# Designing a minibinder for bacterial uroporphyrin-III C-methyltransferase

Target, uroporphyrin-III C-methyltransferase: MAKRSPRISITRAYAAAKAAAAGEYRVLVDRLWPRGVSKDSLHLDEWRKEIAPTAELRRWFGHREDRWDEFRIRYAAELAEKKDDLKELRSLPAKHHLVLLYGARDEEHNNAVVLRDVLLRRRIRKST

Starting binder: EDDGMSDEQLEDLADTYLDEGVSDPGAQLLADLSNHDFTEADQRSIHRRFMRVLARARRRRAQ

Structure prediction before any mutation:
């Protein structure tokens, strides 16, 4: 069986298994706590509230798909100012399976998607 | 009934919005809640509680 265990994965908090798998390091990357979820049930290692997009950016984006390309660029720019946080998060996949947890309903257009791309040093570009 | 936010979470959020210079924290809260799995009834309950928390935070920071 070809095994390419992702070193960084993203999982919606409400879909996260009650039991964390061995070797996982679970980080909630939202500003808000997921509704109705206890701390014990998430098995979080960290809640990094400050890595989330700023309030202004979240409100502007509003999870509108027509704003996704610009959101990616602007959030990546906010993250570039958080070099120590990025360094810490990037050190984790060497020893763990880093799991980014988020609460948004849109599984394709959310902050955790962008954060993973930034942690993996993928390019964030405007479509034009 | 539990609307899904603790008073501690609301206090932390109010302080964060004020630190970030959010011009209308009440509107910001509703925008943030609508992007998560909160019902409209929960959003109204949280908003009422948040506005009291926000007023207290503003008084603390003015001292």
């Amino acid at each position: 069986m070809a095994k390419r265990s992702p070193r960084i994965s993203i999982t919606r908090a409400y879909a996260a298994a009650k039991a964390a798998a061995a070797g996982e390091y679970r980080v909630l990357v939202d500003r808000l706590w997921p509704r109705g979820v206890s701390k014990d049930s998430l098995h979080l290692d960290e809640w990094r509230k400050e890595i989330a997009p700023t309030a202004e950016l979240r409100r502007w984006f509003g999870h509108r798909e027509d704003r996704w390309d610009e959101f990616r660029i602007r959030y990546a720019a906010e993250l570039a100012e958080k070099k120590d946080d990025l360094k810490e998060l990037r050190s984790l996949p060497a020893k763990h399976h880093l799991v980014l947890l988020y609460g948004a309903r849109d599984e394709e257009h959310n902050n955790a998607v962008v954060l993973r791309d930034v942690l993996l040093r993928r390019r964030i570009r405007k479509s034009t | 009934e539990d609307d899904g936010m603790s008073d501690e979470q609301l206090e932390d959020l109010a302080d964060t919005y004020l630190d970030e210079g959010v011009s209308d924290p009440g509107a910001q809260l509703l925008a943030d809640l609508s992007n998560h799995d909160f019902t409209e009834a929960d959003q109204r309950s949280i908003h009422r509680r948040f506005m009291r928390v926000l007023a207290r935070a503003r008084r603390r920071r003015a001292q």

Every structure and every effect on binding described here is a computer prediction rather than a measurement.

## H to Y at position 36

What happens when a binder loop histidine becomes tyrosine? The substitution is predicted to be tolerated, and the starting design remains the current lead. H36 rests against target L32 and makes a backbone hydrogen bond to R105. Y36 keeps both, adds a hydrogen bond to target D30 and lies against D30, G103 and A104, yet these extra contacts bring no clear gain.

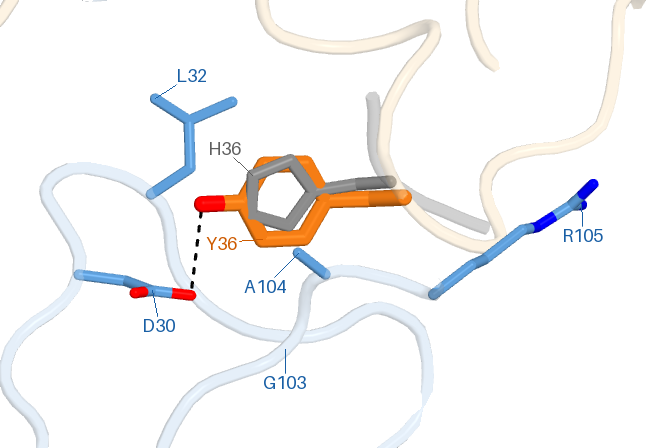
H to Y at position 36 beside target D30, L32, G103, A104 and R105, with the old side chain gray, the new one orange and target residues blue. Only one of the repeated predictions is pictured each time, with dashes for its possible hydrogen bonds; some don't hold up in repeat predictions, and the text doesn't count them.

## D to M at position 2

Does methionine near the binder's N-terminus change anything? Its predicted effect is neutral, so the current lead stands. D2 only grazes target R35, and M2 finds no lasting partner, suggesting that this loop position contributes little.

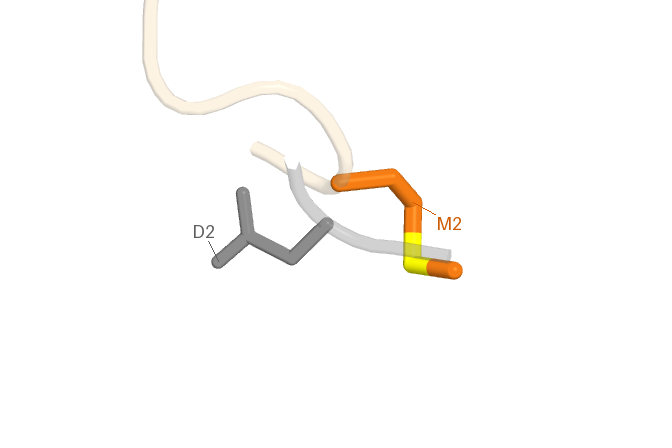
D to M at position 2, with no target residue near enough to draw.

## D to E at position 32 and D to N at position 37

How does the binder respond when one aspartate lengthens and another loses its charge? The pair is predicted to be tolerated and is not carried forward. In helix 2, E32 preserves the salt bridge to target R58 but no longer touches target L32. Loop residue D37 pairs with target R12 and R105 and lies against Y14, whereas N37 only brushes R12, R35 and R105. Those salt bridges appear dispensable in this variant.

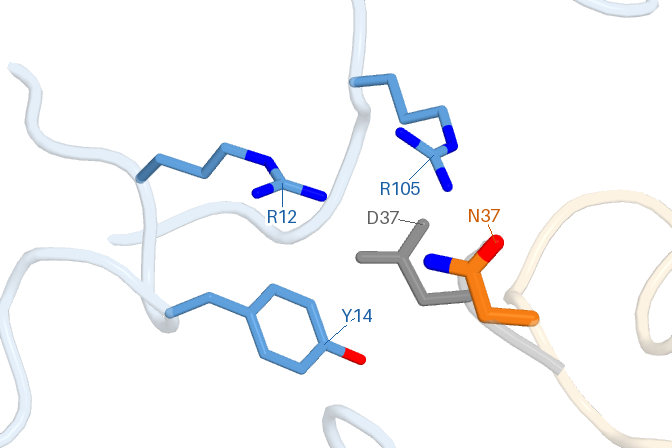
D to N at position 37, with target R12, Y14 and R105.

## E to V at position 20

What does valine do in place of this helix 1 glutamate? It is predicted to be severely damaging, and the current lead is kept. Binder E20 hydrogen-bonds to the backbone of target A55, while the variant has no reliable binding pose. Valine's short, nonpolar side chain cannot make that bond, which plausibly removes an anchor.

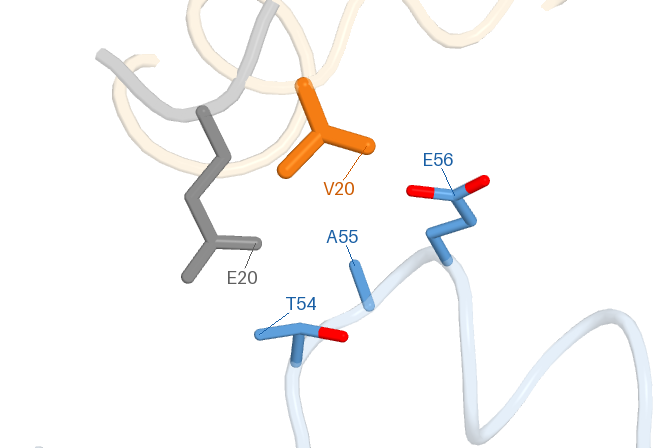
E to V at position 20, with target T54, A55 and E56.

## L to K at position 13

How does lysine fare at this helix 1 position? The prediction is that it is heavily damaging, so leucine stays. Binder L13 nestles against target R31 and L32, but with K13 the binder cannot be placed with confidence. A positive charge probably sits badly beside an arginine and a leucine.

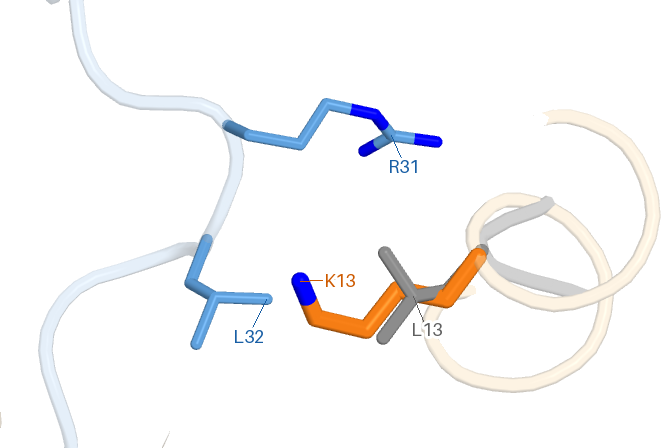
L to K at position 13, laid onto the earlier design's pose, with target R31 and L32.

## N to E at position 35 and H to Y at position 36

What comes of changing these neighbors together? They are predicted to be tolerated, leaving the current lead in place. At the end of helix 2, E35 retains the asparagine's contact with target H63 and adds a hydrogen bond to it. Y36 bonds to target D30 and touches L32, P34 and G103, but the backbone bond to R105 is gone. Gains and losses may offset each other.

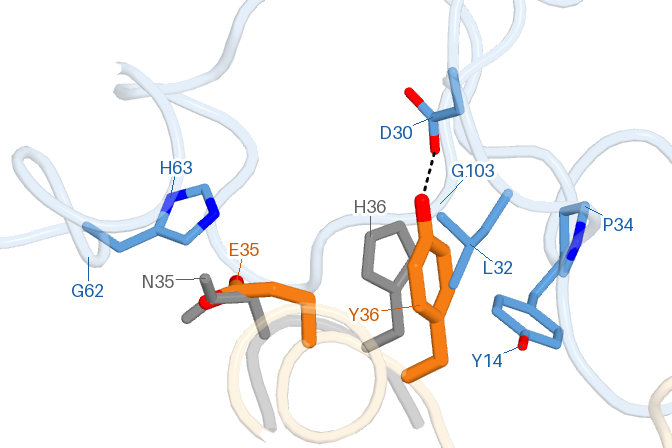
N to E at position 35 and H to Y at position 36, with target residues including D30, L32, P34, H63 and G103.

## L to E at position 13

And if position 13 carries a negative charge? Glutamate is predicted to be damaging, though less so than lysine, and is dropped. The leucine's packing against target R31 and L32 again gives way to an uncertain pose. Since both charges fare poorly, the site probably calls for a nonpolar side chain.

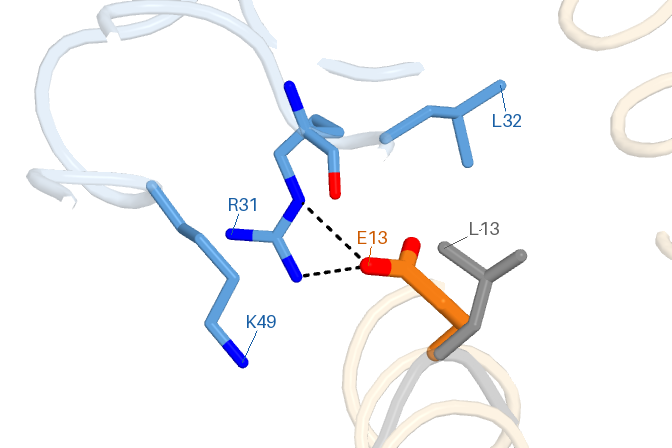
L to E at position 13, with target R31, L32 and K49.

## Q to S at position 28 and N to E at position 35

What is the effect of these two helix 2 substitutions? Together they are predicted to be strongly advantageous, and this variant becomes the current lead. Q28 lies against target A55 and R59 and bonds to the A55 backbone, whereas S28 scarcely reaches either. E35 touches target H63, as N35 does.

The new contacts arise in a nearby binder loop, where V22 meets target E56 and S23 hydrogen-bonds to it through both backbone and side chain. A smaller residue at 28 may let that loop approach, but neither substitution is tested alone, so the credit is shared.

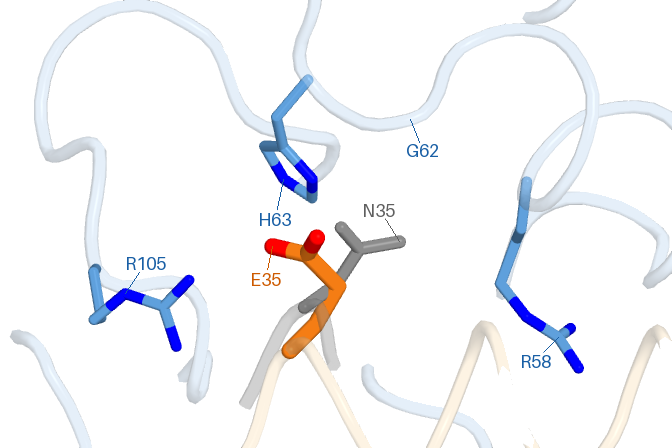
N to E at position 35, with target R58, G62, H63 and R105.

## D to L at position 32 and F to Y at position 38

How do a leucine in helix 2 and a tyrosine in the following loop perform? The combination is predicted to be damaging and is set aside. The new leucine touches target L32 and R58 but cannot form the aspartate's salt bridge to R58. Y38 rests on target R35, as F38 does.

Elsewhere, binder D3, M5 and E35 gain contacts, while D12 loses its backbone bond to target R31 and L13 leaves target L32. The lost salt bridge and loosened helix 1 may explain the decline, though the two substitutions cannot be separated.

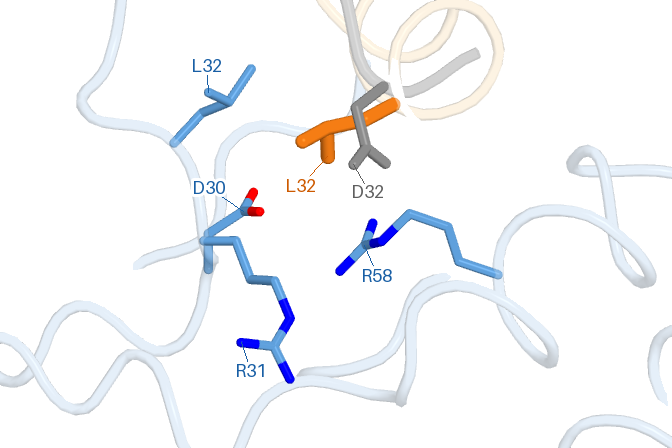
D to L at position 32, with target D30, R31, L32 and R58.

## E to R at position 35

What does reversing the charge at binder position 35 do? Arginine is predicted to be tolerated, and the current lead keeps glutamate. The arginine still touches target H63 and also leans on R58, bringing like charges close. Binder V22 and S23 lose their contacts with target E56. The contacts do not explain why this costs so little, and they caution against crediting E56 alone for the earlier gain.

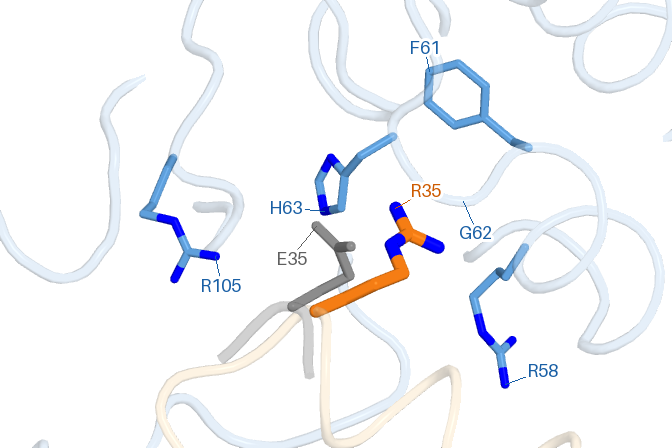
E to R at position 35, with target R58, F61, G62, H63 and R105.

## H to Y at position 36, with S28 and E35

How does this tyrosine behave in the current lead? Here it is predicted to be advantageous, and the variant takes over as the current lead. In this background H36 only touches target L32. Y36 keeps that contact, extends to P34 and G103, and hydrogen-bonds to target D30, as its longer ring and hydroxyl allow.

The histidine already lacks its backbone bond to R105 here, so tyrosine may have more to add. A substitution that is neutral in one design can matter in another.

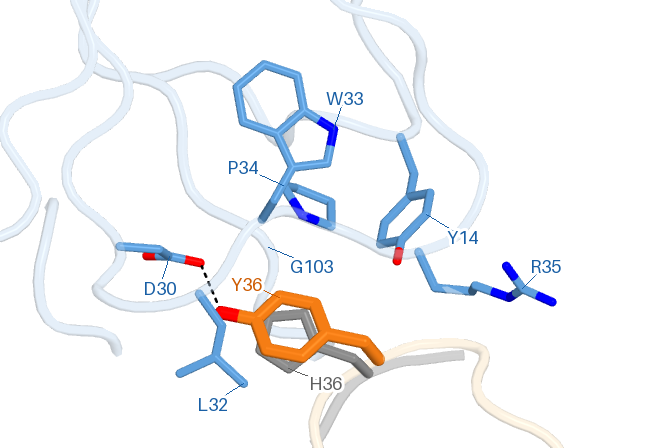
H to Y at position 36, with target residues including D30, L32, P34 and G103.

## G to W at position 4 and Y to W at position 36

What follows from placing tryptophan in two binder loops? The result is predicted to be very damaging, and neither is adopted. G4 only skims target R35, while Y36 bonds to D30 among L32, P34 and G103. The variant yields no dependable pose. Tryptophan lacks tyrosine's hydroxyl and may crowd that site, but replacing the flexible glycine could also be responsible.

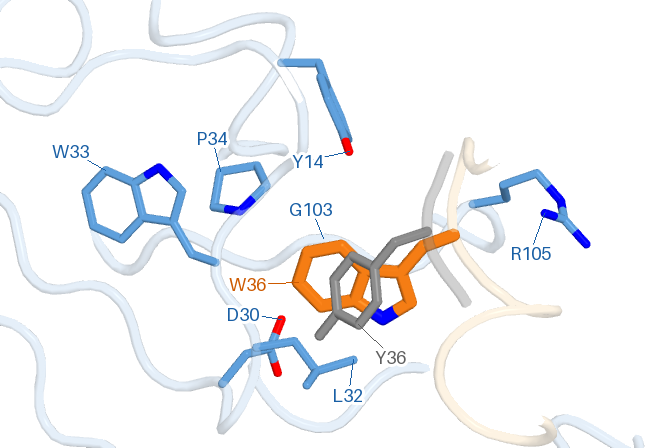
Y to W at position 36, with target residues including D30, L32, P34 and G103.

## D to Q at position 3 and D to I at position 37

What if two loop aspartates become uncharged? This pair is predicted to be markedly damaging, so the current lead holds. Position 3 merely trades a faint contact with target R35 for one with G36. D37 lies against target R35 and forms a salt bridge with R105, whereas I37 makes only a backbone bond to R35. Binder S23 also loses its side-chain bond to target E56.

Because the earlier N37 variant is tolerated, lost charge seems an incomplete explanation. A branched, nonpolar residue may suit these arginines poorly, although Q3 could contribute.

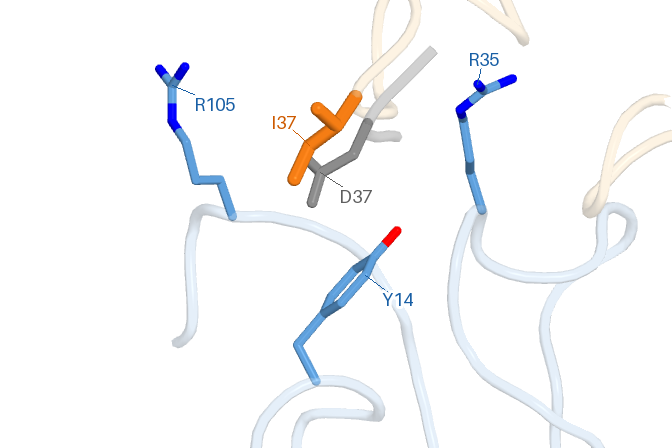
D to I at position 37, with target Y14, R35 and R105.

## S to A at position 28

What happens when serine 28 loses its hydroxyl? Alanine is predicted to be damaging, and serine is retained. S28 lightly touches target A55 and R59, and A28 only R59, while the side-chain bond from binder S23 to target E56 disappears. Small size alone seems insufficient. The hydroxyl may help shape the nearby loop, but the direct contacts offer little explanation.

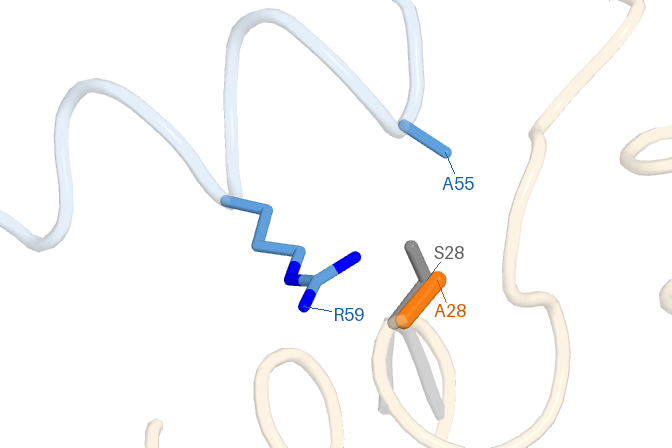
S to A at position 28, with target A55 and R59.

## Q to W at position 9

How does a large aromatic residue fare early in helix 1? The substitution is predicted to be severely damaging and is discarded. Q9 hardly reaches target W33 and W47, while W9 presses against both and against target L32. Binder D32 also gains contact with R58. However, Y36 loses its bond to target D30, S23 loses its side-chain bond to E56, and binder E35 comes near the like-charged D30. The bulky ring apparently gains local packing by disturbing polar contacts elsewhere.

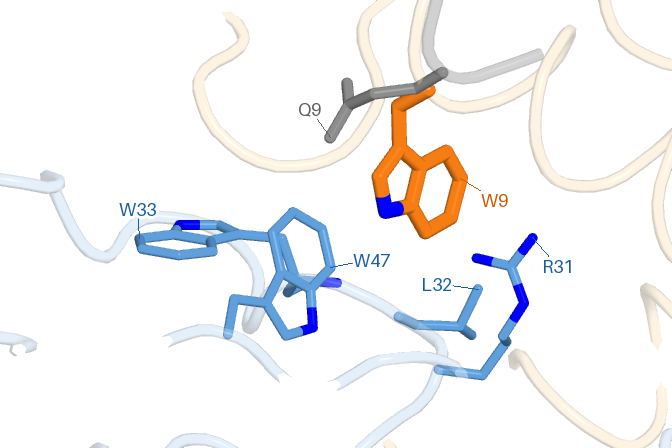
Q to W at position 9, with target R31, L32, W33 and W47.

## L to M at position 13 and E to L at position 35

What do methionine and leucine bring to these helical positions? Jointly they are predicted to be highly damaging, and the current lead is unchanged. M13 touches target R31 and L32, as leucine does. L35 stays against target H63 without the hydrogen bond that E35 makes in the current lead, and binder S34 loses its backbone bond to target R105. Position 35 may prefer polar residues, since asparagine, glutamate and arginine are all accommodated, but a cost from M13 cannot be excluded.

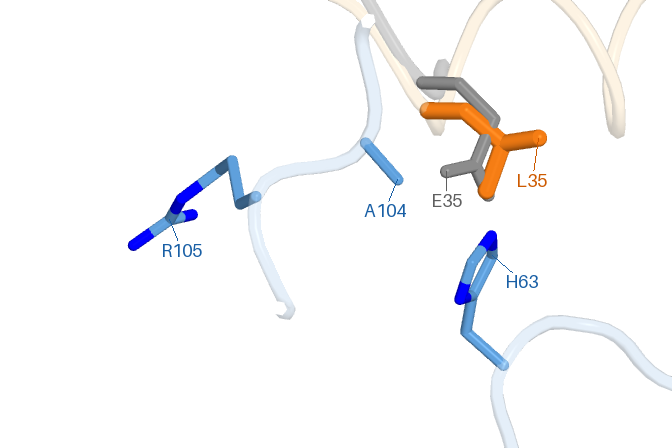
E to L at position 35, with target H63, A104 and R105.

## E to F at position 20

What does phenylalanine do at position 20? It is predicted to be strongly damaging, so glutamate remains. E20 touches target T54 and bonds to the A55 backbone. With F20 the binder adopts a different pose, placing the ring against target W33, K39, L44, E46 and W47. As with valine, losing the polar anchor seems to unsettle the whole arrangement.

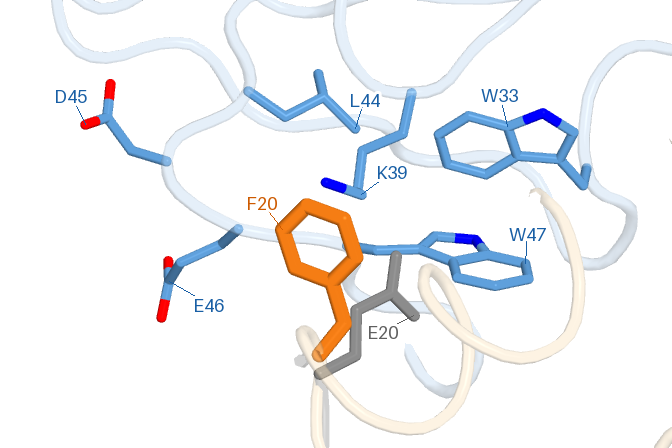
E to F at position 20, with the old binder laid onto the new pose and target W33, K39, L44, D45, E46 and W47 drawn.

## The resulting design

The best design overall carries Q to S at position 28, N to E at position 35 and H to Y at position 36. It is predicted to be far better than the starting binder, with a confidently modelled interface.

Final binder: EDDGMSDEQLEDLADTYLDEGVSDPGASLLADLSEYDFTEADQRSIHRRFMRVLARARRRRAQ

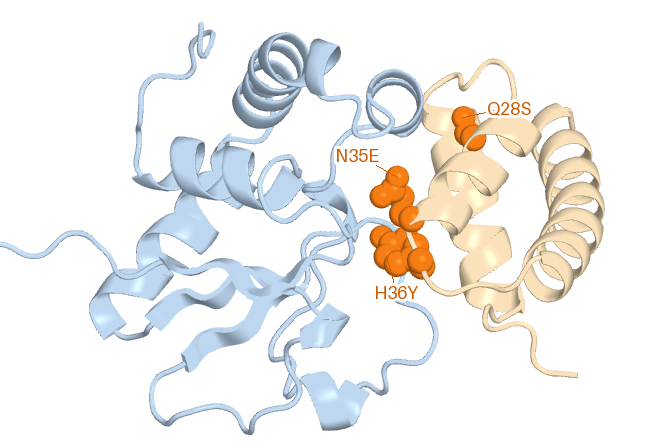
The whole final complex, with the target pale blue, the binder pale orange and side chains that differ from the start as orange spheres.

## What this target wants from a binder

In helix 1, the predictions favor leucine at 13 against target R31 and L32, and glutamate at 20 to bond with the A55 backbone. Binder D12 and T16 also engage target R31, and Y17 rests on A55, though these positions are untested.

In helix 2, they favor serine at 28, an acidic residue at 32 facing target R58, and a polar residue at 35 beside H63. With S28 and E35 present, tyrosine is preferred at 36, reaching target D30, L32, P34 and G103. Position 37 appears to suit a small polar side chain near target R105, while binder F38 and D42, the former varied only in a pair and the latter untested, meet target R35.

The predictions argue against charge at 13, nonpolar residues at 20, alanine at 28 and tryptophan at 9. Nonpolar residues at 32, 35 and 37 and tryptophan at 36 also look risky, but that evidence comes only from paired substitutions. Added contacts are not enough when they displace the hydrogen bonds that appear to hold the pose together.